Substitutions in a minibinder against a YdhG-like protein

The target was a YdhG-like domain-containing protein from Pseudoxanthomonas.

Target sequence: MVARGASAAGSGDDVAAFMANCTHPLLAVIEALRVQLKALDPTVGEAIKWNAPSFHTREHFATLHLRDPSVVQLILHRGAKARADALHVDDPESLLTWLGPERATLKFVTLAELQARQLALNAVLRQWIAQV

Starting binder sequence: SNREELYRIVEDKLEQLRQLLAQLRRAIEENNDEAAEILQYQIDSIIEFINKLLRGEEGERVERFRRELFRLTREYERLMDEHDRRQREREAQ

All structures and binding effects here are model predictions, and experiments might tell a different story.

The first step changed the binder's Glu48 to Leu, and the variant ranked lower. Glu48, on helix 2, had formed a salt bridge with the target's Lys107, which leucine cannot do. The variant could not be placed reliably on the target, so blaming the lost charge is only an inference. The starting design remained the template, the best design so far and the basis for the next substitution.

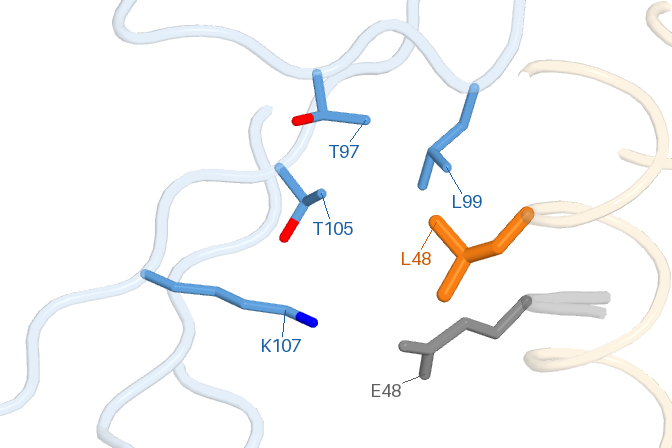
Glu48 to Leu near the target's Leu99 and Lys107, with the old side chain in gray, the new one in orange and target residues in blue. Dashes in these pictures mark polar contacts in a single prediction; the discussion ignores those that don't recur across predictions.

Changing Glu77 to Trp, on helix 3, was predicted to make the design bind worse. The glutamate had rested against the target's Trp50 and paired with its Arg103. A bulky, neutral ring may have suited that charged spot poorly, although the model gave no dependable pose to confirm it. Glu77 stayed.

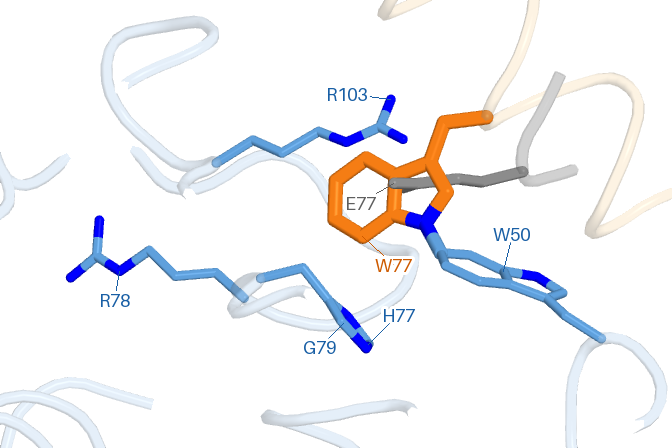
Glu77 to Trp, with the target's Trp50, His77 and Arg103.

The next step combined Gln40 to Arg, Tyr41 to Gly and Phe70 to Val, and predicted affinity was higher. Gln40 had only grazed the target, whereas the longer arginine lay against the target's Trp50 and hydrogen-bonded to its backbone, despite the like charge of Arg67 nearby. Gly41 gave up the tyrosine's packing on Arg67, while the binder's Glu37 gained a salt bridge to that arginine and a hydrogen bond to the target's Asn51. Val70 kept contact with the target's Pro101 but not Glu102. No single substitution could be credited, and all three entered the template.

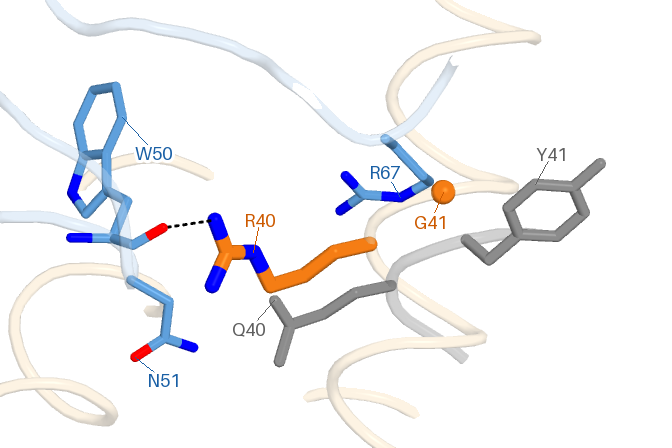
Gln40 to Arg and Tyr41 to Gly, with the target's Trp50, Asn51 and Arg67.

With Glu37 to Asp, Arg40 to Val and Glu48 to Asp together, the design ranked far worse. Each substitution shortened a side chain on helix 2. Asp37 hardly reached the target's Asn51 and Arg67, Val40 lost hold of its Trp50, and Asp48 no longer met its Leu99 or Lys107. Both acids had kept their charge, which suggests that reach mattered, though the three effects could not be separated. None was kept.

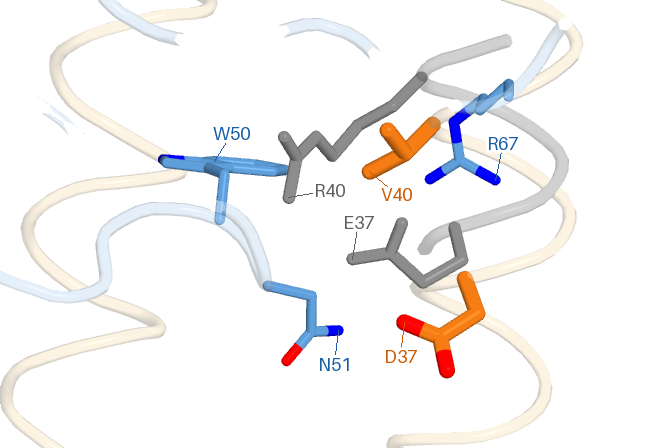
Glu37 to Asp and Arg40 to Val, with the target's Trp50, Asn51 and Arg67.

Met80 to Gly, on helix 3, gave a design predicted to bind better. Methionine had packed against the target's Trp50, and glycine made almost no contact. The binder shifted, bringing its Asn51 against the target's Gly100, its Leu69 against Pro101 and its Val70 against Glu102, while some other contacts lapsed. Removing the side chain may have let the helices settle more favorably. This design became the template.

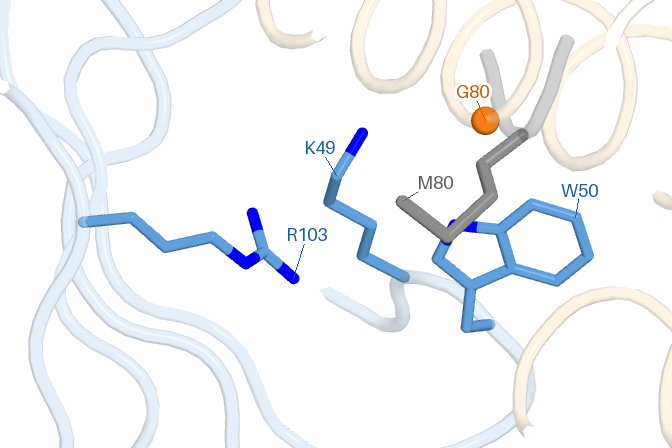
Met80 to Gly, with the target's Lys49, Trp50 and Arg103.

A step joining Leu24 to Ile, Asn51 to Ser and Glu77 to His ranked much lower. On helix 1, Ile24 touched the target's Trp50 as leucine had. Ser51 hydrogen-bonded to the backbone of the target's Trp98 but left Gly100. The binder's new His77 kept the packing on the target's His77, Gly79 and Ala80, but replaced salt bridges to Lys49 and Arg103 with a hydrogen bond to Arg103. The missing charge was a plausible cause, though it was not isolated. The template was unchanged.

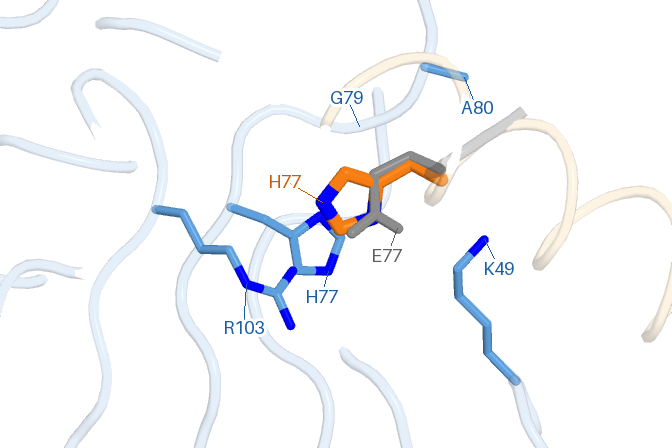
Glu77 to His, with the target's Lys49, His77, Gly79, Ala80 and Arg103.

Asp84 to Tyr left predicted affinity about the same. Aspartate, late in helix 3, had touched the target's Lys49 and hydrogen-bonded to the Trp50 backbone. Tyrosine instead reached the target's Asp14 and Ile48, and the binder's Arg88 paired with Asp14. One set of contacts apparently compensated for the other, and Asp84 was retained.

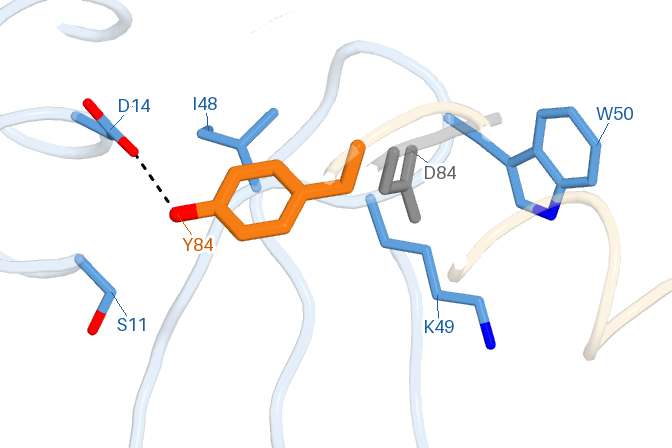
Asp84 to Tyr, with the target's Asp14, Ile48, Lys49 and Trp50.

Replacing Arg74 with Met was expected to hurt greatly. This helix 3 arginine had lain along the target's Ala82 and Arg83, hydrogen-bonded to the Arg83 backbone and formed a salt bridge with Glu102. Methionine kept only the contact with Ala82. The arginine's charged, hydrogen-bonding tip thus seemed worth more than any repulsion from the target's nearby Arg78, and it stayed.

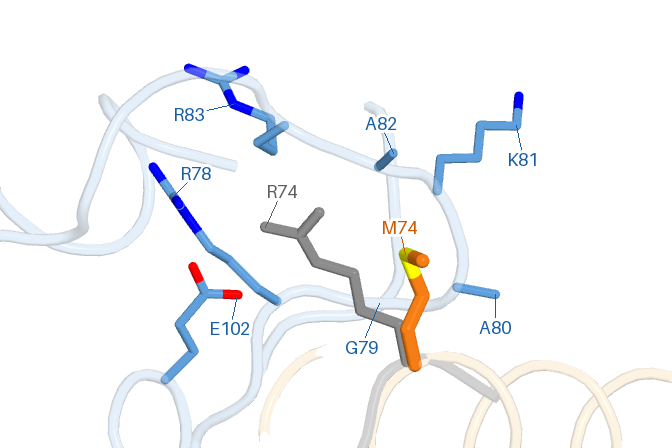
Arg74 to Met, with the target's Arg78, Ala82, Arg83 and Glu102.

Val70 to Phe, which restored the starting residue, ranked worse. Both side chains packed on the target's Pro101 and Glu102, but with phenylalanine the binder's Arg74 lost its backbone hydrogen bond and its Glu77 lost the salt bridge to the target's Lys49. The ring may have nudged helix 3 out of place. Val70 was kept.

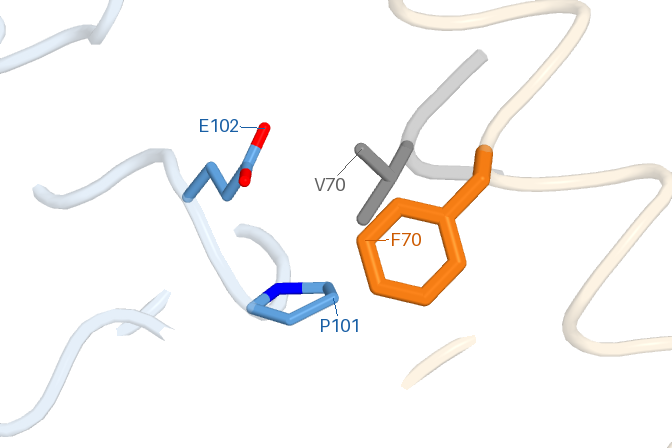
Val70 to Phe, with the target's Pro101 and Glu102.

Predicted affinity was much lower after Asp44 to Ala. In the template, this helix 2 aspartate formed a salt bridge with the target's Arg103, and alanine has neither the charge nor the reach for that. The variant's placement was too uncertain to interpret, but the result suggested that the ion pair was an important anchor. The substitution was dropped.

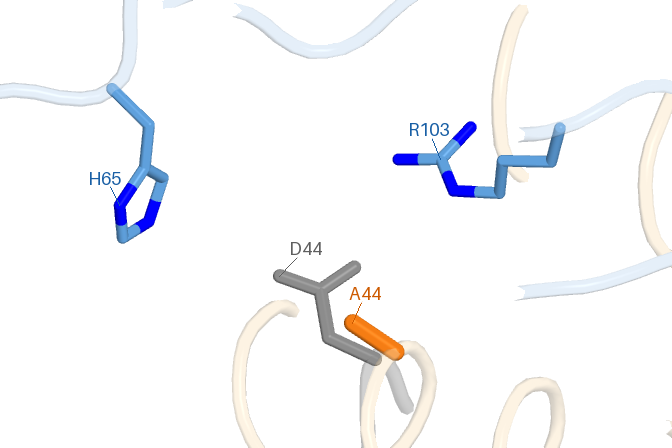
Asp44 to Ala, with the variant laid onto the template's pose beside the target's His65 and Arg103.

The design with Asp81 changed to Trp was predicted to bind far worse. Aspartate, on helix 3, had paired with the target's Lys49 while sitting close to the like-charged Glu59. Tryptophan packed against both and against Ala80, but the added surface apparently could not make up for the salt bridge, or was too bulky. Asp81 remained.

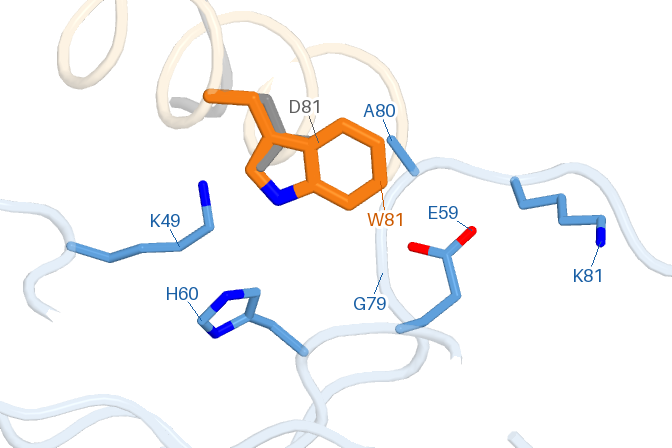
Asp81 to Trp, with the target's Lys49, Glu59 and Ala80.

Arg40 to Pro, Val70 to Thr and Thr73 to Ile, made together, ranked far lower. Pro40 still touched the target's Trp50, but proline lacks a backbone NH and may have distorted helix 2. Thr70 largely withdrew from the target's Pro101 and Glu102, while Ile73 gained packing on Arg103. The binder's Glu37 also lost its salt bridge to Arg67. The blame could not be assigned to one substitution, and all were discarded.

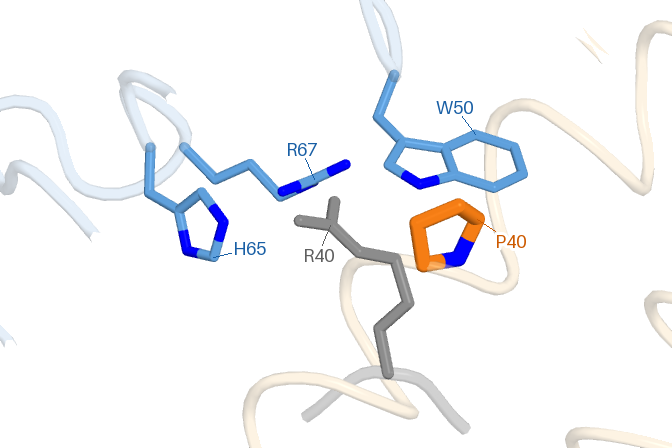
Arg40 to Pro, with the target's Trp50, His65 and Arg67.

On its own, Glu37 to Leu was expected to hurt badly. Glutamate had both packed and paired with the target's Arg67. Leucine met His65 instead, the binder moved, and its Arg74 stopped packing on the target's Arg83. A long acidic side chain here may have helped to position the whole binder, and the template kept it.

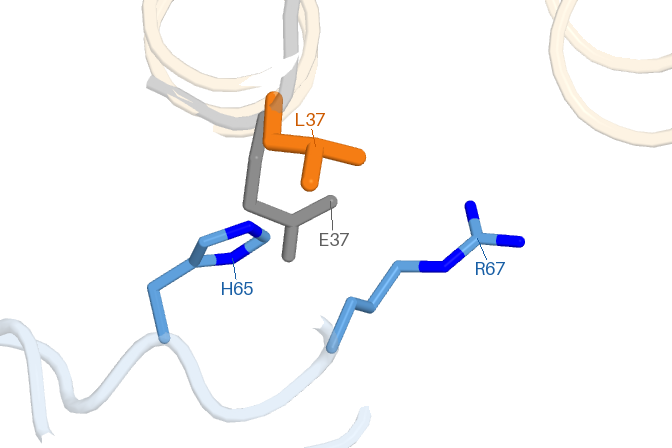
Glu37 to Leu, with the old binder laid onto the new pose near the target's His65 and Arg67.

The combination of Glu37 to Tyr, Glu48 to Gln and Glu91 to Asp also ranked far worse. It removed the acid facing the target's Arg67 and neutralized the one lying on its Leu99, while Glu91 had made no lasting contact. No trustworthy pose emerged. The result agreed with the earlier losses at positions 37 and 48 without showing which mattered here, and the template stood.

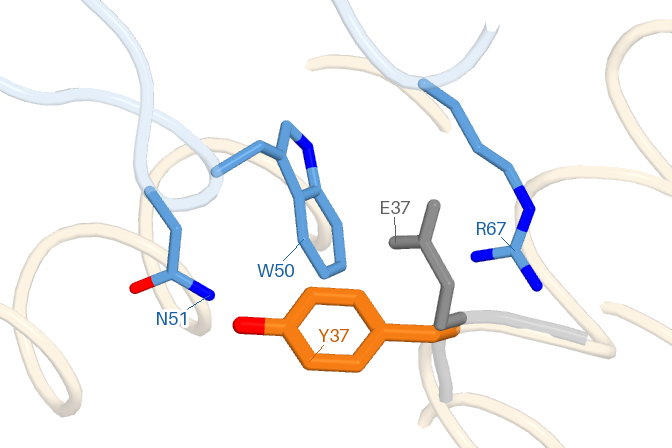
Glu37 to Tyr, with the variant laid onto the template's pose beside the target's Trp50, Asn51 and Arg67.

Ala36 to Ile made no appreciable difference to predicted affinity. Both side chains on helix 2 merely brushed the target's Trp50, so the extra hydrophobic bulk seemed to find little to cover. New packing elsewhere, including the binder's Tyr76 on Trp50, brought no net gain. Ala36 stayed.

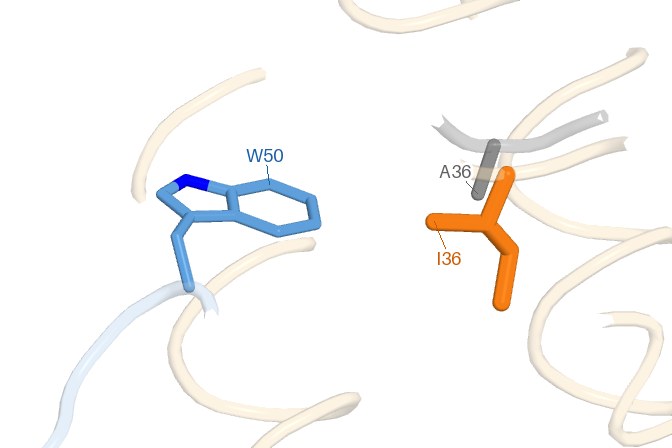
Ala36 to Ile, with the target's Trp50.

With Arg40 changed to Leu, the design was predicted to bind much worse. Leucine still packed on the target's Trp50, but the pose moved, and the binder's Leu69, Arg74 and Asp84 each lost contacts. Touching the tryptophan was evidently not enough. Arginine's length or polar tip may have steadied the arrangement, although the local contacts did not show how. Arg40 was retained.

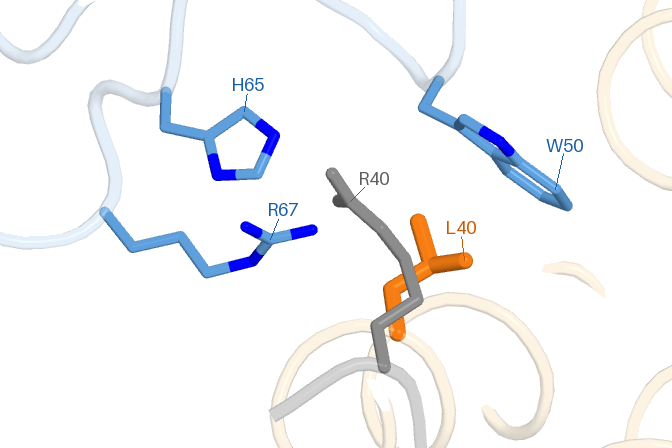
Arg40 to Leu, with the target's Trp50, His65 and Arg67.

Val70 to Gln ranked about level with the template. Glutamine gave up most of the packing on the target's Pro101 and Glu102, and the binder's Glu34 took over from Glu37 in pairing with the target's Arg67. Hydrophobic contact at position 70 therefore seemed dispensable. Arg74 lost its backbone hydrogen bond here too, so that loss alone could not explain the result with phenylalanine. Val70 remained.

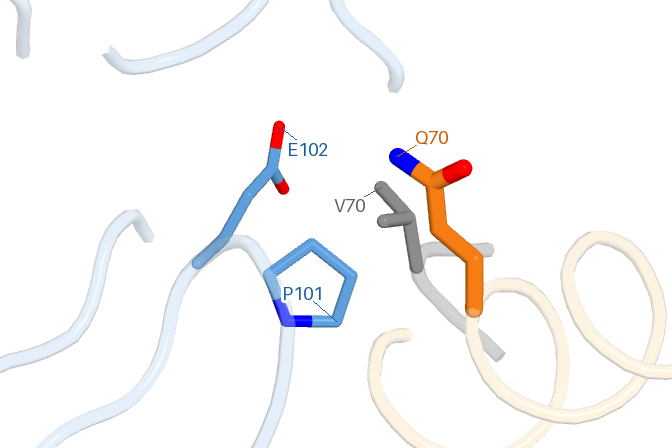
Val70 to Gln, with the target's Pro101 and Glu102.

After His83 to Tyr, on helix 3, predicted affinity was far higher. Histidine had packed only on the target's Trp50. Tyrosine kept that contact and also packed against and hydrogen-bonded to the target's Asn51, its longer ring and hydroxyl probably suiting this aromatic and polar pair. The binder's Glu37 and Arg40 gained packing on the target's Trp50 and His65, respectively, and its Glu48 made a backbone hydrogen bond with Leu99, although Glu77 lost its salt bridge to Lys49. The substitution was kept.

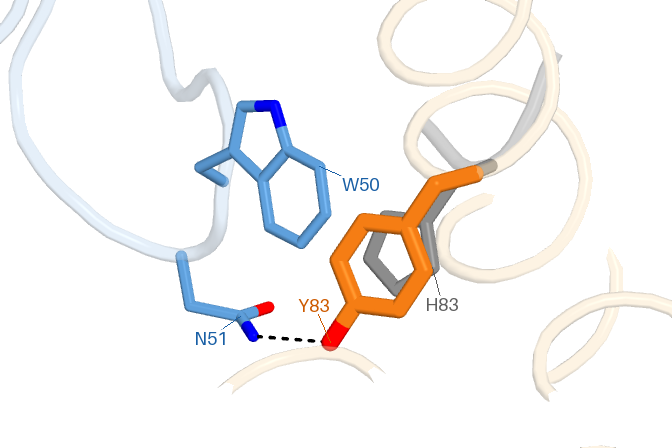
His83 to Tyr, with the target's Trp50 and Asn51.

That design was the best overall. It carried Gln40 to Arg, Tyr41 to Gly, Phe70 to Val, Met80 to Gly and His83 to Tyr, ranked far higher than the start and had a confidently predicted interface.

Final binder sequence: SNREELYRIVEDKLEQLRQLLAQLRRAIEENNDEAAEILRGQIDSIIEFINKLLRGEEGERVERFRRELVRLTREYERLGDEYDRRQREREAQ

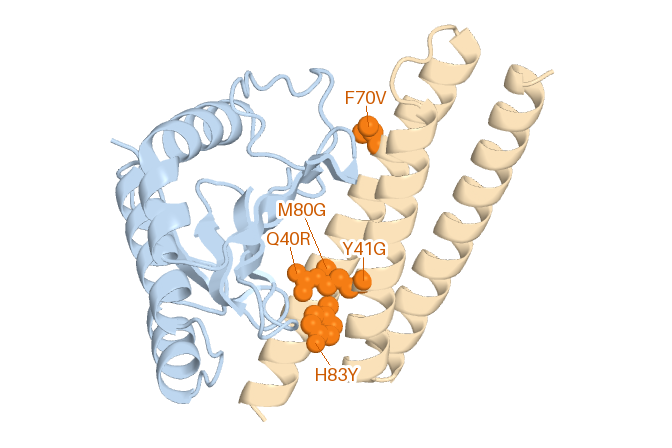
The whole final complex, with the target in pale blue, the binder in pale orange and side chains that differ from the start as orange spheres.

The predictions favor a binder that surrounds the target's Trp50 and meets its basic residues with acids. Around Trp50 lay the binder's Leu24, Glu37, Arg40 and Tyr83. Position 83 favored an aromatic side chain able to hydrogen-bond to the target's Asn51, position 40 favored arginine over leucine, and position 80 did better with glycine than with methionine. The favored acids were Asp44 and Glu77 facing the target's Arg103, Asp81 facing Lys49, Glu37 beside Arg67 and Glu48 along Leu99. Position 74 favored arginine, reaching the target's Glu102 and the backbone of Arg83.

The predictions argue against exchanging these charged residues for hydrophobic ones, even when the replacement still packs well, and, less firmly, against shortening the side chains at 37, 40 and 48. Position 70 accepted valine or glutamine but disfavored phenylalanine, while positions 36 and 84 took larger side chains with no expected benefit.